The starting design is a 71-residue helical minibinder that lies against the FKBP-type prolyl isomerase domain of trigger factor from Pseudoalteromonas atlantica.

Target: DDRVTVDFVGTIDGEEFEGGKAENFELEMGKDRMIPGFEKPIVGAKAGEEVVADVTFPEDYHAEALKGKEAQFKITVNKVEGLSLP

Starting design: SEFKEMLERHADREVEKAVEKMRREGNTDKEDLVARVRRRIKSLLQIMYPYMSEQLFNEIVEYAMRRARQQ

Computed backbone of the complex, before any changes:
Amino acid sequence: DDRVTVDFVGTIDGEEFEGGKAENFELEMGKDRMIPGFEKPIVGAKAGEEVVADVTFPEDYHAEALKGKEAQFKITVNKVEGLSLP
Amino acid sequence: SEFKEMLERHADREVEKAVEKMRREGNTDKEDLVARVRRRIKSLLQIMYPYMSEQLFNEIVEYAMRRARQQ
Repeated sequence: DDRVTVDFVGTIDGEEFEGGKAENFELEMGKDRMIPGFEKPIVGAKAGEEVVADVTFPEDYHAEALKGKEAQFKITVNKVEGLSLP
Repeated sequence: SEFKEMLERHADREVEKAVEKMRREGNTDKEDLVARVRRRIKSLLQIMYPYMSEQLFNEIVEYAMRRARQQ
């Protein structure tokens, strides 16, 4: 599983929301910890690539304002580090 | 745990970013720094790690606030 450093900006209906934006955010791929759908477009991306994750927050999501909402995350891959084991 | 350590690194970086931003603003209010860090970490974790246990969530938020106070 690779470690990836990204910038991201999330929007719902075209508007940014609290907590949906970060710069140089480090994440570990393949651990199934993040909001579903976020990691998918990053798989196989290279440094310098821009990808988009379409995410739907579950209806049982603890953040009331986000339940059932569809968000789009524009993600810039800044760095990819290979953490794969043989 | 490795995941907790990664989250602590995120918190450290957010503290650094907040310190730098406040320095550029000419703002030296330590309690404002702590408040900004608390708000930022809470919102970030709630969005990006929706399945995090309440215990770990609180531990990371408290860690971030402690680091901010040490600045």

The binder's second helix sets Leu44, Ile47 and Met48 against a hydrophobic patch that includes target Phe8, Phe17, Phe25, Met34 and Phe38. In the loop that follows, Tyr49, Pro50 and Tyr51 cover the target stretch from Arg33 to Pro36. The first helix runs along a target strand, where binder Arg9 and Arg13 form salt bridges with target Glu26 and binder His10 hydrogen-bonds to its backbone. All structures here are computational predictions, and every effect is calculated at the modelled interface, not measured.

Round 1 pairs Ile47→Tyr with Pro50→Trp, and the variant ranks worse than the start. Tyr47 keeps the isoleucine's contacts and adds target Ala63. Trp50 gains a backbone hydrogen bond to target Arg33 and shifts from target Ile35 to Pro36, which binder Tyr51 no longer covers. The two large rings may crowd this region, though their effects cannot be separated. The start remains the working design.

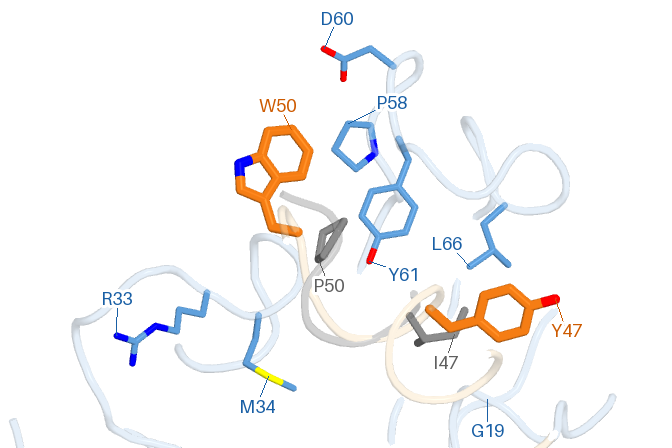
Ile47→Tyr and Pro50→Trp near target Arg33, Tyr61 and Leu66, with old side chains gray, new ones orange and target residues blue. These views use one predicted model apiece and draw its polar contacts as dashes; the text follows the consensus of the predictions, so the two can differ.

In round 2, Arg9→Gln lowers predicted affinity. The arginine sits near the like charge of target Arg3 but pairs with target Glu26, whereas neutral glutamine only grazes Arg3. The salt bridge seems to be worth more than relief from the repulsion, and Arg9 stays.

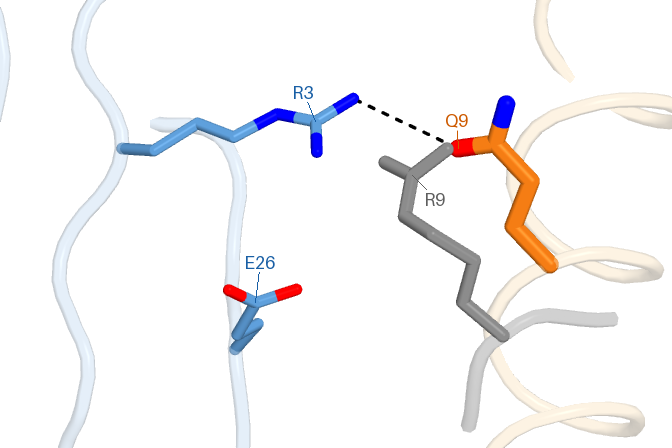
Arg9→Gln beside target Arg3 and Glu26.

Round 3 tries Ile47→Val, and predicted affinity rises. Valine still rests on target Phe17 and Gly19, but trades target Leu66 and a backbone hydrogen bond to Tyr61 for contact with target Phe57 and Phe73. Shorter by one carbon, it probably settles more easily among these rings. Val47 enters the working design.

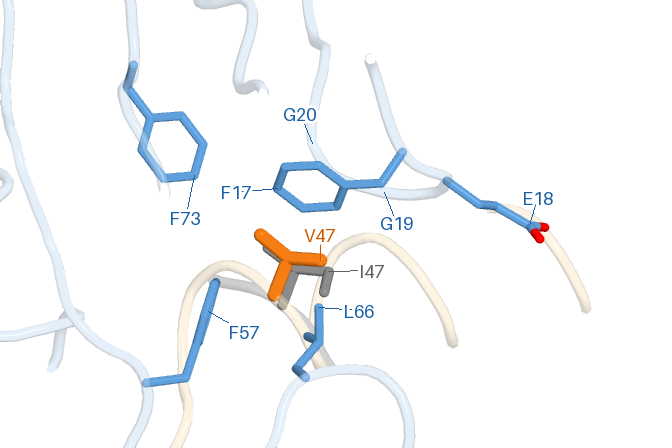
Ile47→Val among target Phe17, Phe57, Leu66 and Phe73.

Round 4, Arg13→Met with Glu54→Asp, leaves the ranking about level. In the working design Arg13 only brushes target Asn24 and Glu26, so there may be little to lose when methionine leans on Asn24 instead. Position 54, on the binder's third helix, has no lasting target contact with either acid. Neither mutation is kept.

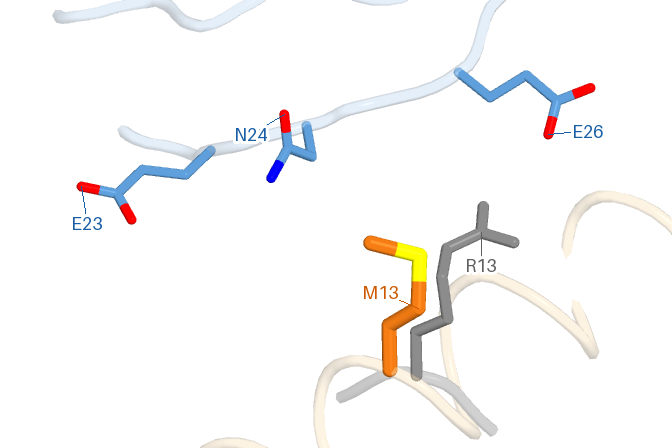
Arg13→Met next to target Glu23, Asn24 and Glu26.

With Leu44→Tyr and Leu45→Met in round 5, the design ranks worse. Tyrosine meets target Phe25 just as leucine does, Met45 loses a faint touch on target Tyr61, and binder Tyr51 leaves target Pro58. A bulkier, more polar residue at 44 may suit the hydrophobic patch poorly, but it is not tested alone. Both leucines stay.

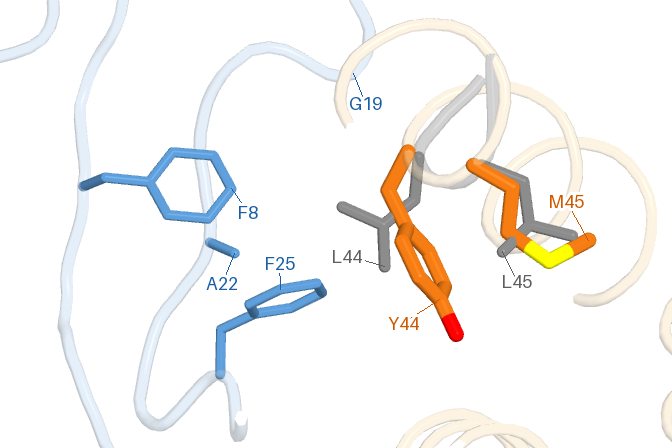
Leu44→Tyr and Leu45→Met with target Phe8, Gly19, Ala22 and Phe25.

Round 6 combines Arg40→Tyr and Pro50→Asn, with little change in predicted affinity. Tyr40 gives up a hydrogen bond to the backbone of target Lys21. Asn50 exchanges proline's packing against target Met34, Ile35, Pro58 and Tyr61 for a backbone hydrogen bond to target Arg33. Other hydrogen bonds shift too, and gains may offset losses. The working design is unchanged.

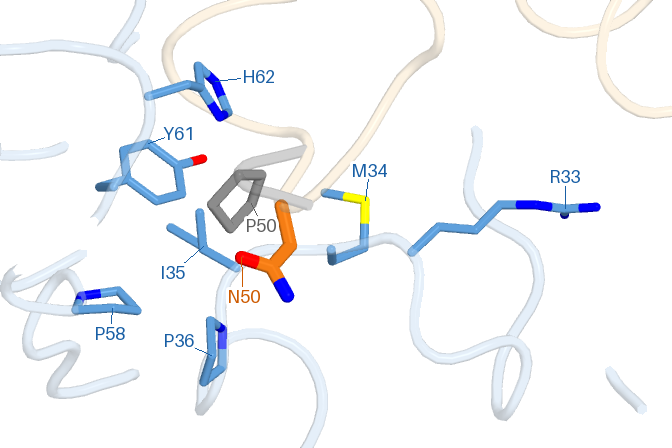
Pro50→Asn near target Arg33, Ile35, Pro58 and Tyr61.

Round 7 brings Arg9→Tyr and Tyr49→Val, and predicted affinity falls sharply. Tyr9 lies against target Glu26 but cannot form the salt bridge. Tyr49 spans target Phe25, Arg33 and Met34, while valine scarcely reaches Arg33, and binder Met48 also loses Phe25. Round 2 suggests that the missing charge explains part of the drop, and the missing ring plausibly adds to it. Both mutations are set aside.

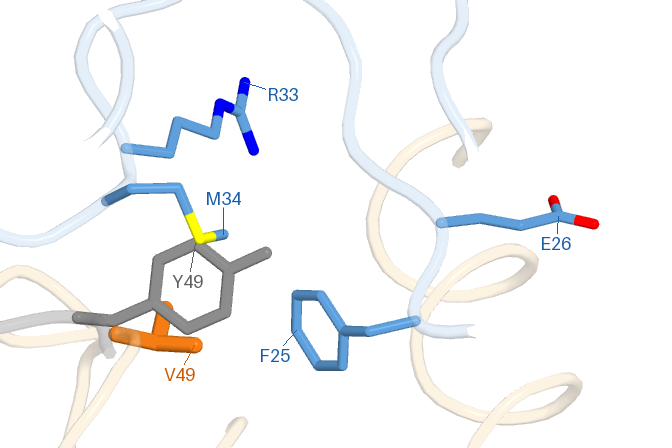
Tyr49→Val facing target Phe25, Arg33 and Met34.

Lys17→Tyr, in round 8, ranks about the same as the working design. The lysine's hydrogen bond to the backbone of target Glu23 gives way to one from tyrosine to target Asn24. This looks like an even exchange along the same strand, and Lys17 is retained.

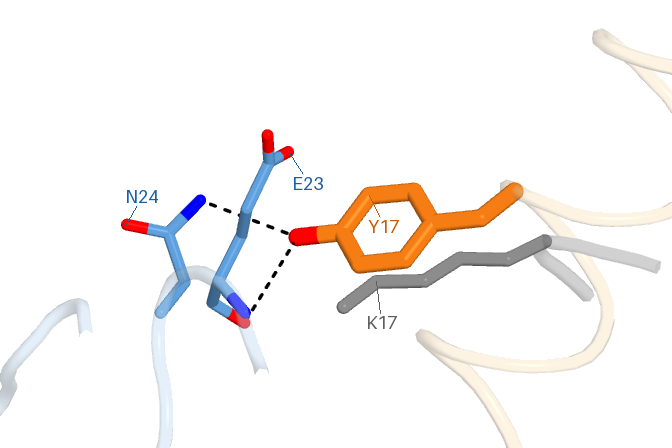
Lys17→Tyr alongside target Glu23 and Asn24.

Round 9 makes Ser43→Ala and Tyr51→Phe, and the variant ranks far worse. In the working design, Ser43 rests on target Glu18 and Tyr51 on target Pro36 and Pro58. Each mutation removes only a hydroxyl, yet the variant cannot be placed reliably on the target, so there are no trustworthy new contacts to explain the result. Neither is carried forward.

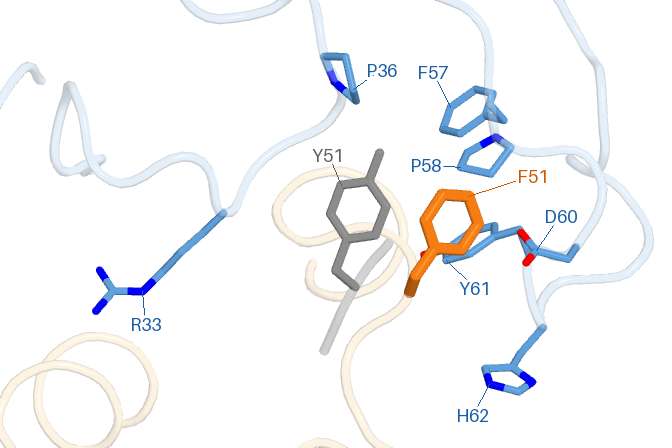
Tyr51→Phe, with the variant laid onto the earlier design's pose, near target Pro36, Pro58 and Tyr61.

Round 10 tests Lys17→His with Val47→Leu, and predicted affinity falls. His17 drops the hydrogen bond to target Glu23. Leu47 stays among the aromatic rings, exchanges target Gly19 for Gly20, reaches target Phe8 and bonds through its backbone to target Tyr61, while binder Ser43 comes off target Glu18. Either the lost hydrogen bond or the longer side chain could be responsible, and the pair is dropped.

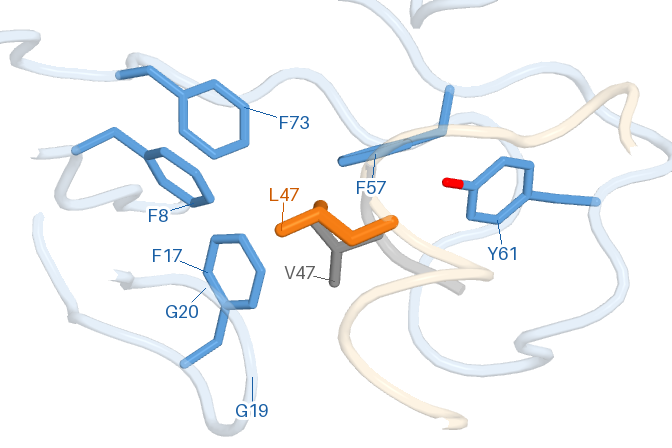
Val47→Leu amid target Phe8, Phe17, Gly20, Phe57 and Phe73.

In round 11, Tyr51→Leu alone ranks far worse. The binder adopts a different pose, in which residue 51 leaves target Pro36 and Pro58 for the pocket lined by target Phe8, Met34 and Phe38. Binder Met48 fills that site in the working design, so the leucine may be competing for it and favoring a poorer arrangement. Tyr51 stays.

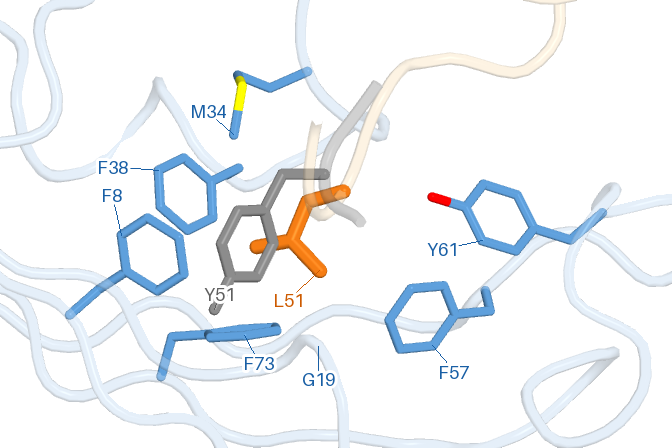
Tyr51→Leu, with the old binder laid onto the new pose, among target Phe8, Met34, Phe38 and Phe73.

Round 12 joins Ala11→Val to Met48→Ile, and the design ranks better. Ile48 holds on to target Phe8, Met34 and Phe38, releases Phe25, and makes a backbone hydrogen bond with target Ile35, present at the start but absent from the working design. Binder Leu44 gains target Phe8, although binder His10 and Lys17 lose their hydrogen bonds. Residue 11 makes no stable target contact, so Ile48 is the likelier cause, but an indirect effect of Val11 is possible. Both join the working design.

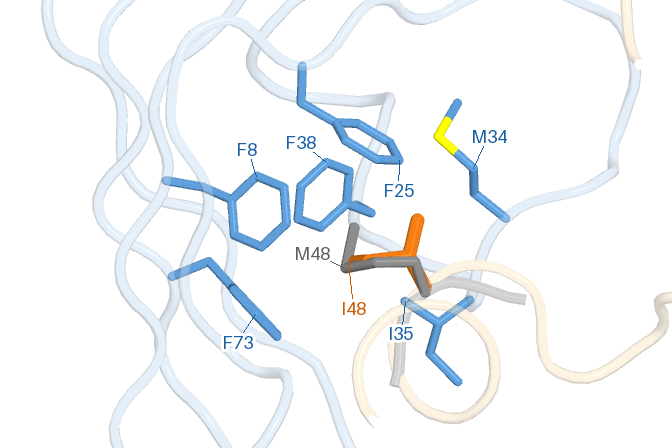
Met48→Ile surrounded by target Phe8, Phe25, Met34, Ile35 and Phe38.

Round 13 introduces Arg40→Ala and Ser43→Ala, and predicted affinity holds steady. Ala40 loses the hydrogen bond to target Lys21, while Ala43 touches target Glu18 as serine does. Neither polar group seems essential. That points toward Phe51 as the trouble in round 9, though the surrounding sequence differs. The alanines are not adopted.

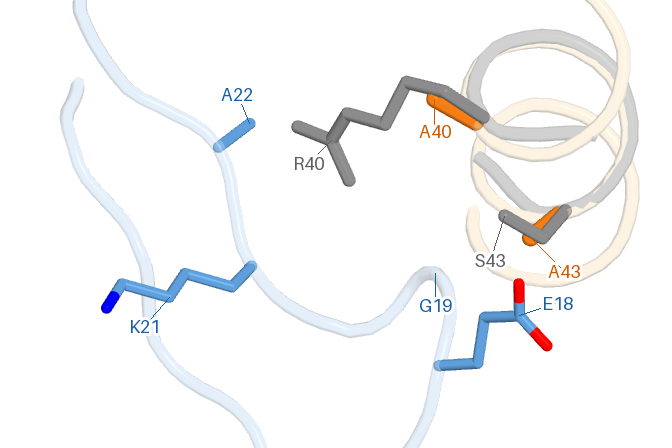
Ser43→Ala and Arg40→Ala opposite target Glu18, Gly19 and Lys21.

With Tyr51→Glu in round 14, the ranking hardly moves. Glutamate gives up the packing against target Pro36 and only skims target Arg33. The ring's contact apparently contributes little in this version of the binder, but the working design keeps its tyrosine.

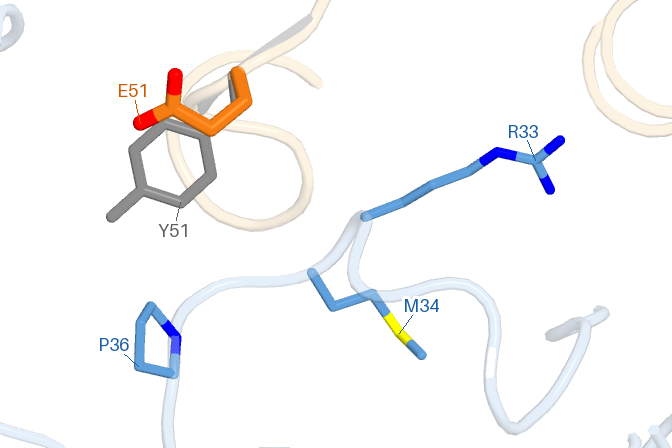
Tyr51→Glu close to target Arg33, Met34 and Pro36.

Round 15 applies His10→Asn and Arg40→Ile, and predicted affinity rises. His10 touches only target Phe25, whereas the smaller asparagine also meets target Glu26 and restores the hydrogen bond to its backbone. Binder Lys17 regains target Glu23, and binder Leu44 moves from target Phe25 to Gly19. Ile40 loses the bond to target Lys21 with nothing in its place. A better fit along the strand is a plausible explanation, though neither mutation is isolated. Both are carried forward.

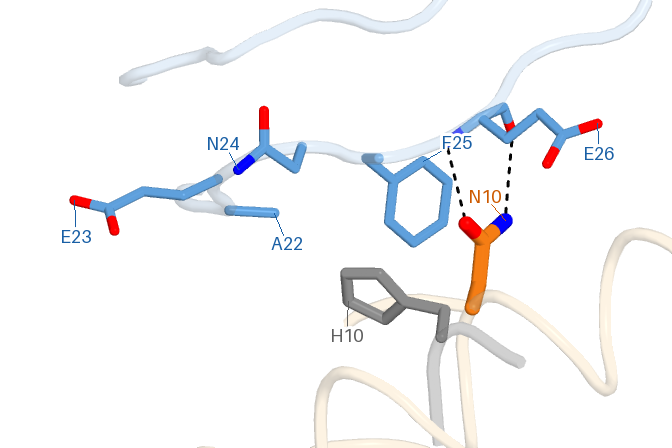
His10→Asn along target Asn24, Phe25 and Glu26.

In round 16, Glu2→Met and Tyr51→Ile together rank level with the working design. Met2 removes a negative charge near target Glu28 and contacts target Leu85. Ile51 leaves target Pro36 and makes only glancing contact with target Asp32 and Arg33. The effects may be small or may cancel, and neither mutation is kept.

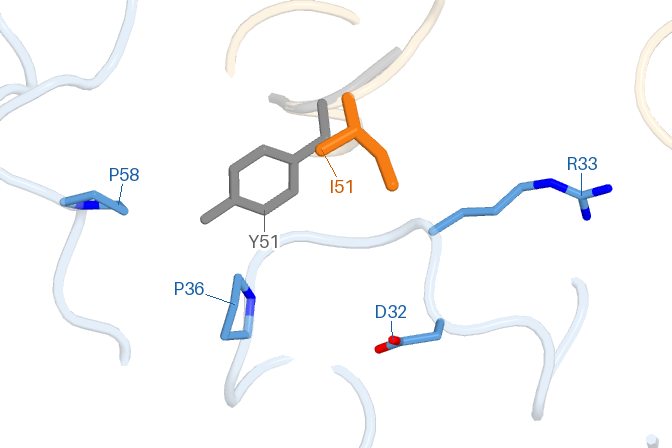
Tyr51→Ile near target Asp32, Arg33 and Pro36.

The best of the series is the round 15 design, carrying His10→Asn, Ala11→Val, Arg40→Ile, Ile47→Val and Met48→Ile. It ranks far better than the start, and its interface is predicted with confidence.

Final design: SEFKEMLERNVDREVEKAVEKMRREGNTDKEDLVARVRRIIKSLLQVIYPYMSEQLFNEIVEYAMRRARQQ

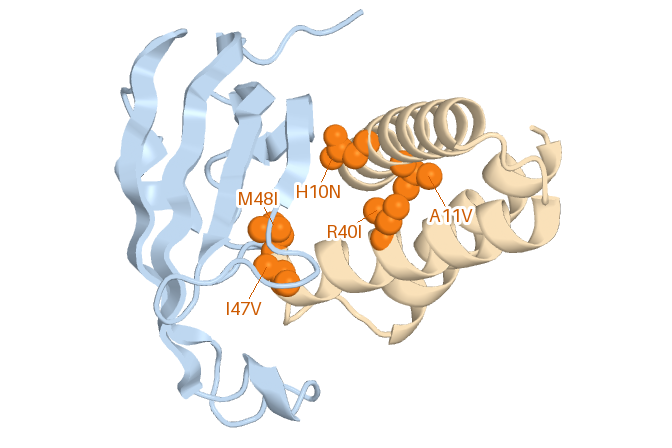
The whole final complex, with the target pale blue, the binder pale orange and side chains that differ from the start as orange spheres.

Against this target, the predictions favor compact hydrophobic side chains at the end of the binder's second helix. Val47 among the target's phenylalanines has the clearest support, since it improves the ranking by itself. Ile48, favored as part of a pair, fills the neighboring pocket and bonds to the backbone of target Ile35, with Leu44 alongside. Around this core, the preferred designs keep a broad aromatic residue at 49, a positive charge at 9 for target Glu26, and a small hydrogen-bonding residue at 10, also favored in a pair, for the strand backbone.

Binder positions 2, 13, 17, 40, 43, 50 and 54 each accept at least one substitution without a net cost. The predictions argue against removing the charge at 9 and, on the evidence of paired mutations, against enlarging 44 or 47 or shrinking 49. At 51, tyrosine is the cautious choice: glutamate and isoleucine are tolerated in later designs, but in an earlier one leucine, and phenylalanine together with Ala43, come with a changed or uncertain pose and much lower predicted affinity.